Engineer: The target is a stress-response A/B barrel domain-containing protein from Porphyromonadaceae.

Target sequence: MLRHIVLFALDGFPTPGDKQRHLLRIKTSLEVLPQEINVLNSLSVRLNVNHEEEYDFLLEAEFNCEDCLKAYQDHPLHQRVIEDFVKPYLKSRACVDYIL

Starting antibody Fv, with heavy (H:) and light (L:) chains each numbered sequentially: VH: EVQLVESGGGLVQPGGSLRLSCAASEFTIEKYAMSWVRQAPGKGLEWVSVIDKIGDTEYADSVKGRFTISRDSSKNTLYLQMNSLRAEDTAVYYCARIGKSGELDYWGQGTLVTVSS VL: DIQMTQPPSPLFASVGDRVTITCRASQSILKYVAWYQQKPGKAPKLLIYKASTLQSGVPSRFSGSGSETEFTLTISSLQPDDFATYYCQQHLVTPLTFGQGTKVEIK

Computed backbone of the complex, before any changes:
């Protein structure tokens, strides 16, 4: 089983309140994807409570294989969420994939 | 060093229009939220408007519907279009950059707008 | 809207004094208060944000504290350059709101 871990840092919001609201919207939009993308076994988004750190949230997803991860990454529904909600504010991204 | 330079202030009659400019240097305005803040002569600071990284805008109730914040990324310049000006809009107008936590970390020198008959 | 209140009056002080300026929010703003210094004819300058984080280039005699609704700016030993007006501002949510300002004047 493949575990896909991504850290995201976002910036360009006028206030911490606006940022928090947008992070919750990202969480909701991503966490519904397992219902629509059959290769995606599970997905959770966790907001960073340490506001002194660079990264704002973590995405954790699970797949049966590397081909499943690639199919998820190329899936139109996943790409729409990234393009509409994440990419416009994206500052930095880091990723770790590992086998359970 | 980050610099912000406002221009376009002047004397205008009530009901008139004016466009303020804020030229940015040493950073790309498109990567930051930006704000206008004003100060009437002898008075305190009043927030006017903000534009975020993706172009979403918010306005103080006192200017909503009359003022429009915008930017031109090719000129690295922030704008404030002011329509239907009133005497109470008389102020020094500052542009400011918004930092990571929402603080106004760099300010221009200001440009004076006087609305008088 | 969140109202920011600085108690009225000039603060009269002498060089070398410890000066404390207070600011109160009408509702919790967590730690999202900023402090600005403004001298006549000049733009405001950011001193402190997130209640206690010192902006780069600001002398260490400036410090901030507080949370939720009560905040202070402290100047540990007032210098001649510190006679100015100080504004608090909440930066948690729009509309961004400022206190009325506290002018520090020579005694």
């Amino acid at each position: 089983m493949l575990r896909h871990i991504v850290l995201f840092a976002l910036d360009g919001f006028p206030t911490p309140g606006d940022k928090q609201r947008h992070l919750l919207r990202i969480k909701t939009s991503l966490e519904v994807l397992p219902q629509e993308i059959n290769v995606l076994n599970s997905l959770s988004v966790r907001l960073n409570v340490n506001h002194e750190e660079e990264y704002d949230f973590l995405l954790e997803a699970e797949f049966n294989c590397e081909d499943c991860l690639k199919a998820y990454q190329d899936h139109p529904l996943h790409q729409r969420v990234i393009e509409d909600f994440v990419k416009p504010y994206l500052k930095s991204r880091a990723c770790v994939d590992y086998i359970l | 060093e980050v610099q912000l330079v406002e221009s376009g202030g002047g004397l205008v009659q009530p009901g008139g229009s004016l466009r303020l400019s804020c030229a940015a240097s040493e950073f790309t305005i498109e990567k930051y939220a930006m704000s206008w803040v004003r100060q009437a002569p002898g008075k305190g600071l009043e927030w006017v408007s903000v534009i975020d990284k993706i172009g979403d805008t918010e306005y103080a109730d006192s200017v909503k519907g009359r003022f429009t914040i915008s930017r031109d990324s090719s000129k690295n310049t922030l704008y404030l279009q002011m329509n239907s000006l009133r005497a109470e809009d008389t102020a020094v107008y500052y542009c400011a950059r918004i930092g990571k936590s929402g603080e106004l970390d760099y300010w221009g020198q200001g440009t004076l707008v006087t609305v008088s008959s | 809207d969140i109202q920011m209140t600085q108690p009225p009056s000039p603060l009269f002080a002498s060089v070398g004094d410890r000066v404390t300026i207070t600011c109160r929010a009408s509702q919790s703003i967590l730690k999202y208060v900023a402090w600005y210094q403004q001298k006549p004819g000049k733009a405001p300058k950011l001193l402190i944000y997130k209640a206690s984080t010192l902006q780069s280039g600001v002398p260490s005699r400036f410090s901030g504290s507080g949370s939720e609704t009560e905040f202070t700016l402290t100047i540990s030993s007032l210098q001649p350059d510190d006679f100015a007006t100080y504004y608090c501002q909440q930066h948690l949510v729009t509309p961004l709101t400022f206190g009325q300002g506290t002018k520090v004047e020579i005694k």

Analyst: Every structure and change in binding discussed here is a computational prediction, not an observation.

Engineer: The first step puts serine in place of H:Asp56, which grazes target Tyr89, and tyrosine in place of H:Lys100, which sits near the like-charged target Lys91. What happens?

Analyst: The pair is predicted to be tolerated, with no real gain, so the starting design remains the template, our best so far. H:Ser56 makes no steady contact, while H:Tyr100 rests against target Asp11 and Lys91. The repulsion it removes may cost little.

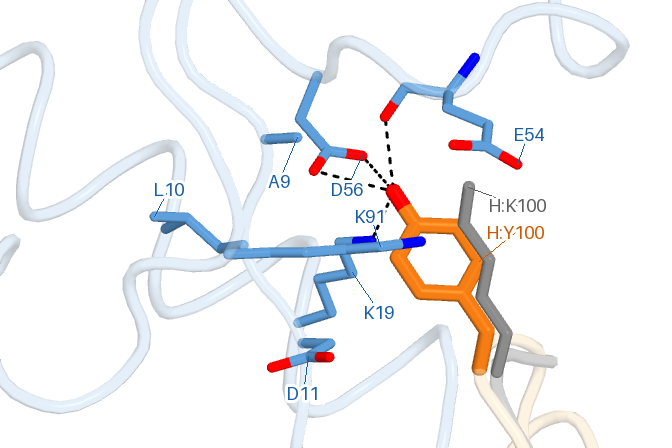
Tyrosine in place of H:Lys100 near target Asp11 and Lys91, with the old side chain gray, the new one orange and target residues blue. Only one of the repeated predictions is pictured each time, with dashes for its possible hydrogen bonds; only those that persist from model to model count as bonds in the text.

Engineer: What about isoleucine in place of H:Val50, which packs against target Pro14, with glutamine in place of L:Leu92, whose backbone hydrogen-bonds to target Thr15 and Gly17?

Analyst: That design is predicted to bind far worse. Both positions keep their contacts, though H:Asp52 stops packing against target Tyr89. The contacts don't explain so large a drop.

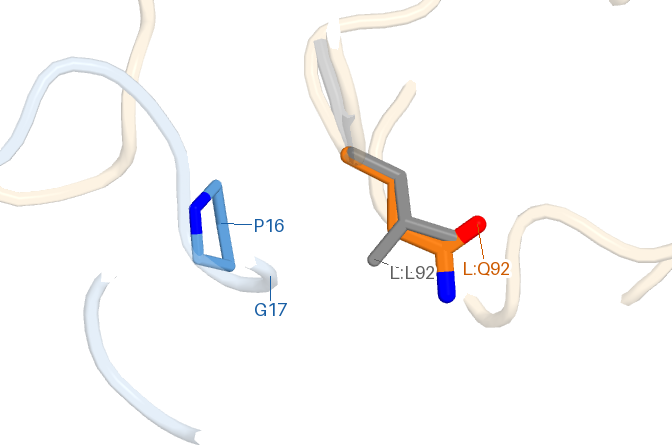
Glutamine in place of L:Leu92, beside target Pro16 and Gly17.

Engineer: Next is tyrosine in place of H:Lys53, with asparagine in place of L:Tyr32. The lysine forms a salt bridge with target Asp11, hydrogen-bonds to the backbones of Gly12 and Leu90, and packs against Gly12 and Tyr89. L:Tyr32 lies against target Pro16.

Analyst: By the model, this variant is much less likely to bind. It has no reliable placement on the target, so new contacts can't be read. Losing a salt bridge and a ring-against-proline contact together may be too much.

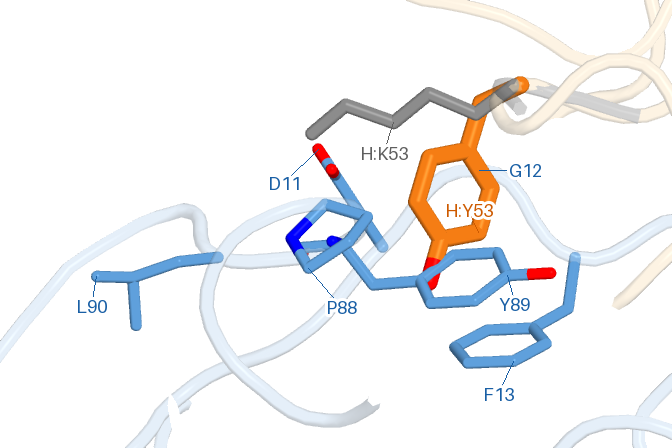
Tyrosine in place of H:Lys53, overlaid on the earlier design's pose, near target Asp11, Gly12 and Tyr89.

Engineer: And asparagine in place of H:Ile98, which packs against target Pro14, plus aspartate in place of L:Val93, which only brushes target Thr15 and Gly17?

Analyst: This is predicted to be advantageous and becomes the template. H:Asn98 hydrogen-bonds to the backbone of target Pro14. L:Asp93 forms a salt bridge with target Arg21, though it also nears the like-charged Asp18. Either new polar pairing could account for the gain.

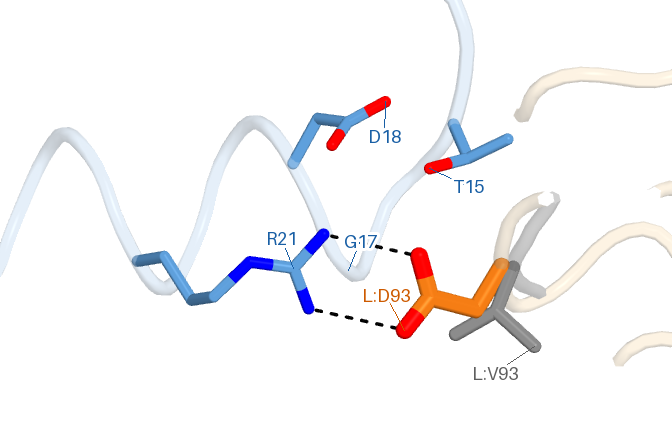
Aspartate in place of L:Val93, near target Asp18 and Arg21.

Engineer: Suppose tyrosine goes in place of H:Lys53 on its own. In this template the lysine bridges to target Asp11, and both packs against and hydrogen-bonds to Gly12.

Analyst: It is predicted to bind worse. The tyrosine keeps the backbone bond and packs against target Asp11, Gly12 and Tyr89, while target Glu52 switches its salt bridge from L:Lys50 to L:Lys31. A neutral ring apparently can't make up for the charge pairing with Asp11.

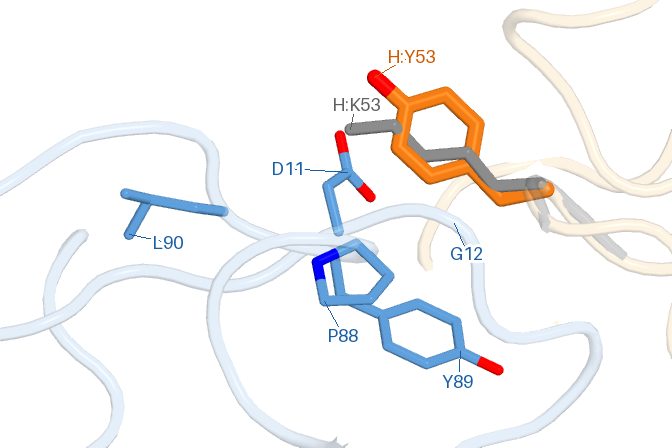
Tyrosine in place of H:Lys53, among target Asp11, Gly12 and Tyr89.

Engineer: How does histidine fare in place of H:Gly102, which lightly touches target Pro14, Thr15 and Pro16?

Analyst: It is predicted to be severely damaging. Yet the histidine packs along target Phe13 through Pro16 and hydrogen-bonds to the Phe13 backbone, and H:Lys100 gains a salt bridge to target Asp11. The added contacts don't explain the loss; perhaps this position needs glycine's small size or backbone freedom.

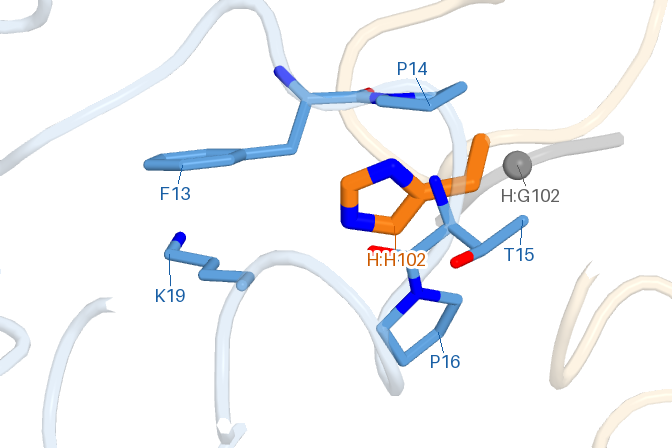
Histidine in place of H:Gly102, alongside target Phe13 through Pro16.

Engineer: Now take tyrosine in place of L:Leu92, with its backbone bonds to target Thr15 and Gly17, and leucine in place of L:Asp93, the partner of target Arg21.

Analyst: The model makes this design less likely to bind. The backbone bonds survive, both new residues pack against target Gly17, and L:Thr94 reaches target Pro14 and Asp18. However, the Arg21 bridge goes, and H:Asp52 no longer packs against Pro14. Bulk beside Gly17 may shift the fit, but neither substitution is isolated.

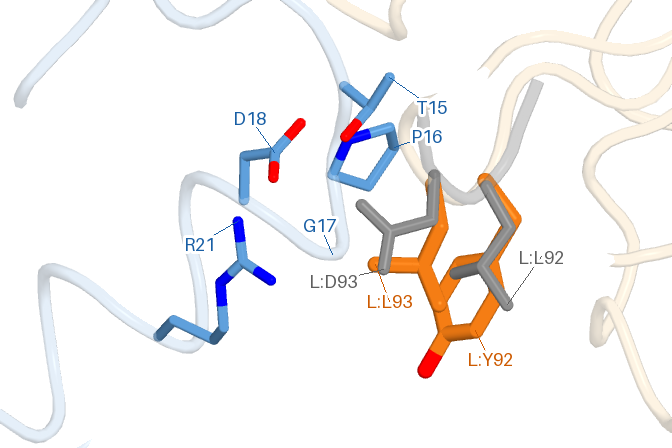
Tyrosine in place of L:Leu92 and leucine in place of L:Asp93, near target Gly17 and Arg21.

Engineer: What of isoleucine in place of H:Ala33, against target Pro14, with phenylalanine in place of L:Tyr32, against target Pro16?

Analyst: Predicted binding is worse. L:Phe32 still meets Pro16, and H:Ile33 spreads across target Gly12, Phe13 and Pro14. Meanwhile H:Lys53 and H:Asn98 lose their hydrogen bonds to Gly12 and Pro14, and H:Asp52 loses its packing against target Tyr89. The larger isoleucine may push the target loop away, though the missing tyrosine hydroxyl could also matter.

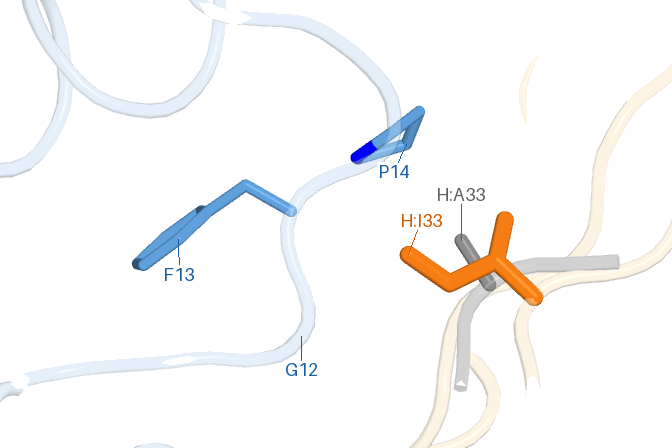
Isoleucine in place of H:Ala33, next to target Gly12, Phe13 and Pro14.

Engineer: This step has valine in place of H:Asp56, at the fringe of target Tyr89, and lysine in place of H:Glu58, near the like-charged target Asp18.

Analyst: The combination is predicted to bind better and is carried forward as the template. H:Val56 still only grazes Tyr89, but H:Lys58 forms a salt bridge with Asp18, despite lying near target Arg21. Elsewhere, H:Asn98 packs against target Pro14, L:Leu96 meets Thr15, and L:Lys31 bridges to Glu52. Turning repulsion into attraction is a plausible cause, although the valine may contribute.

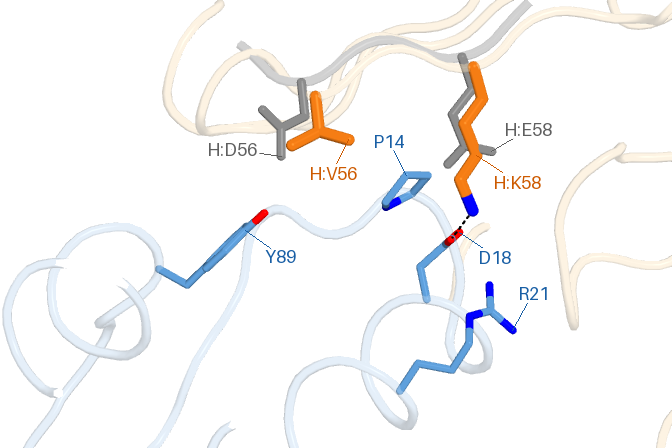
Lysine in place of H:Glu58 and valine in place of H:Asp56, with target Asp18, Arg21 and Tyr89.

Engineer: How about arginine in place of H:Lys53, which contacts target Asp11, Gly12 and Tyr89, plus tyrosine in place of H:Asn98, which packs against and hydrogen-bonds to target Pro14?

Analyst: Together they are predicted to be damaging. H:Arg53 touches Gly12 and bonds to the Asp11 backbone, but forms no salt bridge. H:Tyr98 keeps only the packing, although H:Gly102 picks up a backbone bond to Pro14. Both light-chain bridges to target Glu52 also disappear. Positive charge alone may not suffice at H:53, but either substitution could be responsible.

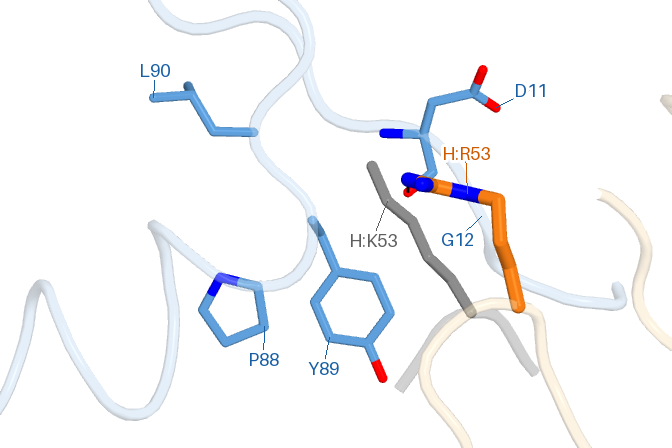
Arginine in place of H:Lys53, near target Asp11, Gly12 and Tyr89.

Engineer: And alanine in place of L:Val33, which has no steady contact with the target?

Analyst: Predicted binding is about unchanged, and the template stays. The alanine makes no steady contact either, which probably explains the indifference.

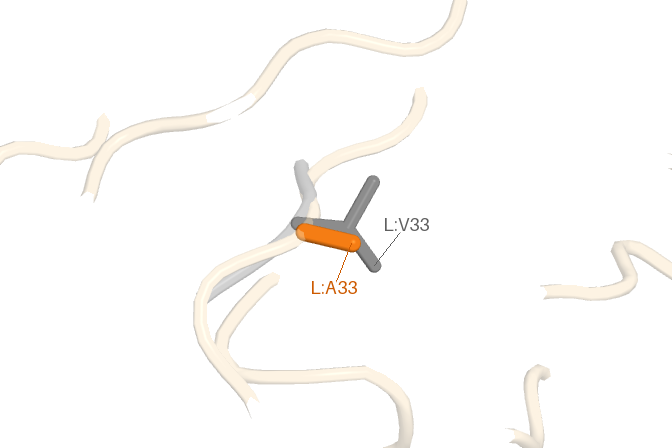
Alanine in place of L:Val33, with no target residue close enough to draw.

Engineer: Next, glycine in place of H:Asp52 and serine in place of L:Asp93. The former aspartate packs against target Pro14 and Tyr89 and hydrogen-bonds to Tyr89; the latter bridges to target Arg21.

Analyst: The result is far less likely to bind, by the model, and no dependable pose emerges. Glycine has no side chain to span Pro14 and Tyr89, which could be the cause, though this step can't separate the two substitutions.

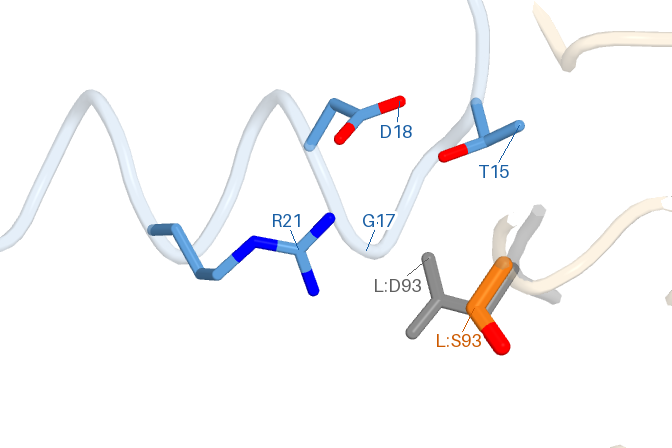
Serine in place of L:Asp93, with target Thr15, Asp18 and Arg21.

Engineer: What does alanine do in place of H:Ile54, which packs against target Pro88 and Tyr89?

Analyst: It is predicted to be advantageous, giving a new template. Alanine still touches both residues. H:Lys53 regains its hydrogen bond to the target Leu90 backbone and L:Thr94 bonds to target Asp18, although H:Asn98 packs less against Pro14. The smaller side chain probably lets this binder loop settle more snugly.

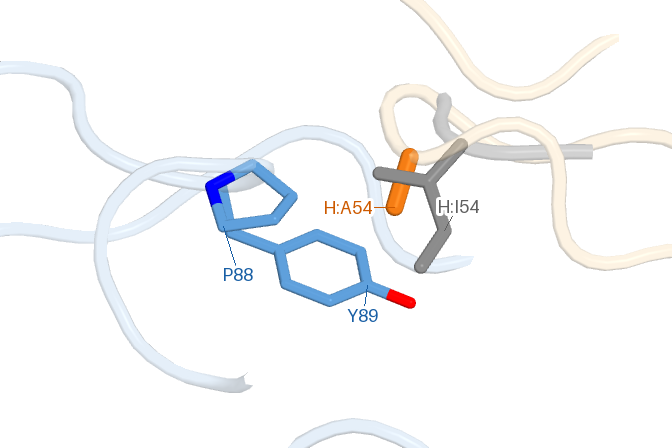
Alanine in place of H:Ile54, against target Pro88 and Tyr89.

Engineer: Consider leucine in place of H:Lys100, which is still near target Lys91.

Analyst: That is predicted to be tolerated, without displacing the template. The leucine just skims target Asp11. As with tyrosine here, removing the positive charge seems to gain little.

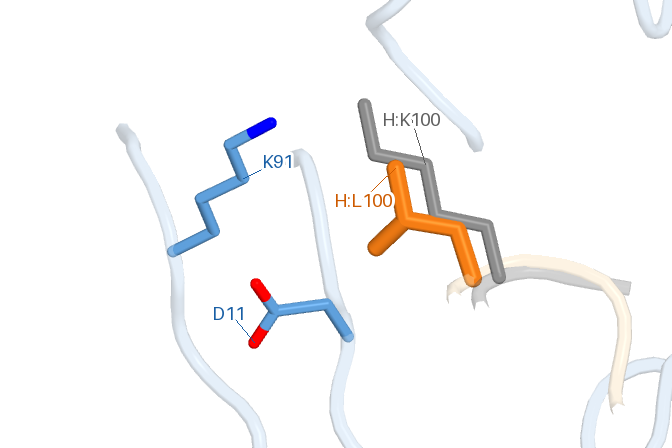
Leucine in place of H:Lys100, near target Asp11 and Lys91.

Engineer: What about glutamate in place of H:Asp52, which spans target Pro14 and Tyr89, with serine in place of L:Asp93, still paired with target Arg21?

Analyst: This design is predicted to bind much worse. H:Glu52 keeps the Pro14 packing and the Tyr89 hydrogen bond, but loses the Tyr89 packing and approaches the like-charged target Asp18. L:Ser93 merely brushes target Thr15. The longer acid may fit poorly, though the Arg21 bridge is gone too.

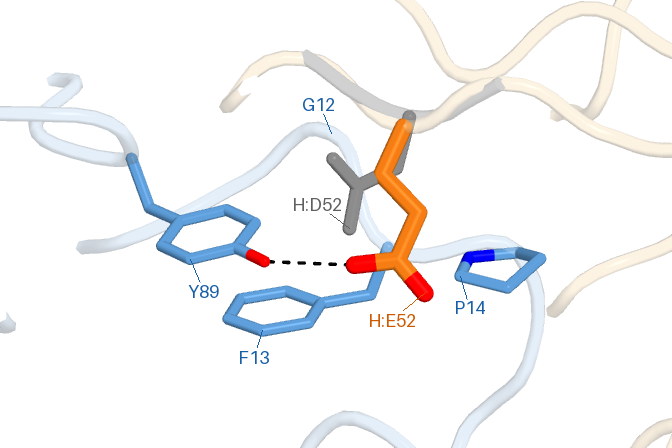
Glutamate in place of H:Asp52, near target Pro14 and Tyr89.

Engineer: And threonine in place of H:Ser101, which grazes target Pro16, again with serine in place of L:Asp93, the Arg21 partner?

Analyst: The model predicts essentially no change, so the template stands. H:Thr101 lightly touches target Thr15 and Pro16, L:Ser93 grazes Thr15, and L:Thr94 packs against Pro14. Unless the threonine compensates, the Arg21 bridge is dispensable. That points to H:Asp52 as the likelier cause of both large losses involving L:Ser93.

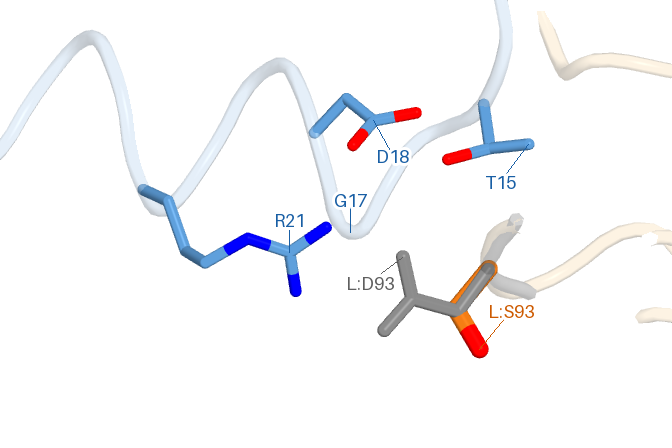
Serine in place of L:Asp93, beside target Thr15, Gly17 and Arg21.

Engineer: Which design is best overall?

Analyst: The one carrying H:Ala54, H:Val56, H:Lys58, H:Asn98 and L:Asp93. It is predicted to bind far better than the start, with a confidently modelled interface.

Its sequence: VH: EVQLVESGGGLVQPGGSLRLSCAASEFTIEKYAMSWVRQAPGKGLEWVSVIDKAGVTKYADSVKGRFTISRDSSKNTLYLQMNSLRAEDTAVYYCARNGKSGELDYWGQGTLVTVSS VL: DIQMTQPPSPLFASVGDRVTITCRASQSILKYVAWYQQKPGKAPKLLIYKASTLQSGVPSRFSGSGSETEFTLTISSLQPDDFATYYCQQHLDTPLTFGQGTKVEIK

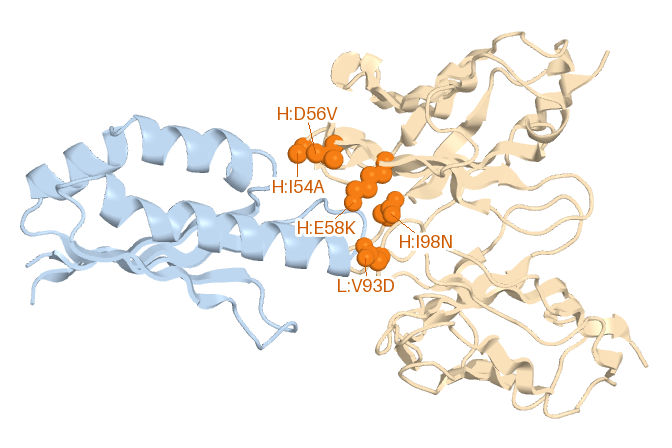
The whole final complex, with the target pale blue, the binder pale orange and side chains that differ from the start as orange spheres.

Engineer: So what does this target want from a binder?

Analyst: The predictions favor a close fit around the target's Asp11 to Arg21 stretch and its Pro88 to Leu90 loop. They favor lysine at H:53 for target Asp11, aspartate at H:52 between Pro14 and Tyr89, and small residues at H:54 and H:102. Paired substitutions suggest, less firmly, lysine at H:58 for Asp18 and asparagine at H:98 for the Pro14 backbone. They also support keeping H:Ala33 and H:Val50 against Pro14, L:Tyr32 against Pro16, and L:Leu92 along Thr15 and Gly17.

H:100 and L:33 appear permissive, and the bridge from L:93 to target Arg21 seems optional. The main things to avoid are extra bulk around target Pro14, even when it adds contacts, and replacing H:Asp52 or H:Lys53, even with a residue of the same charge.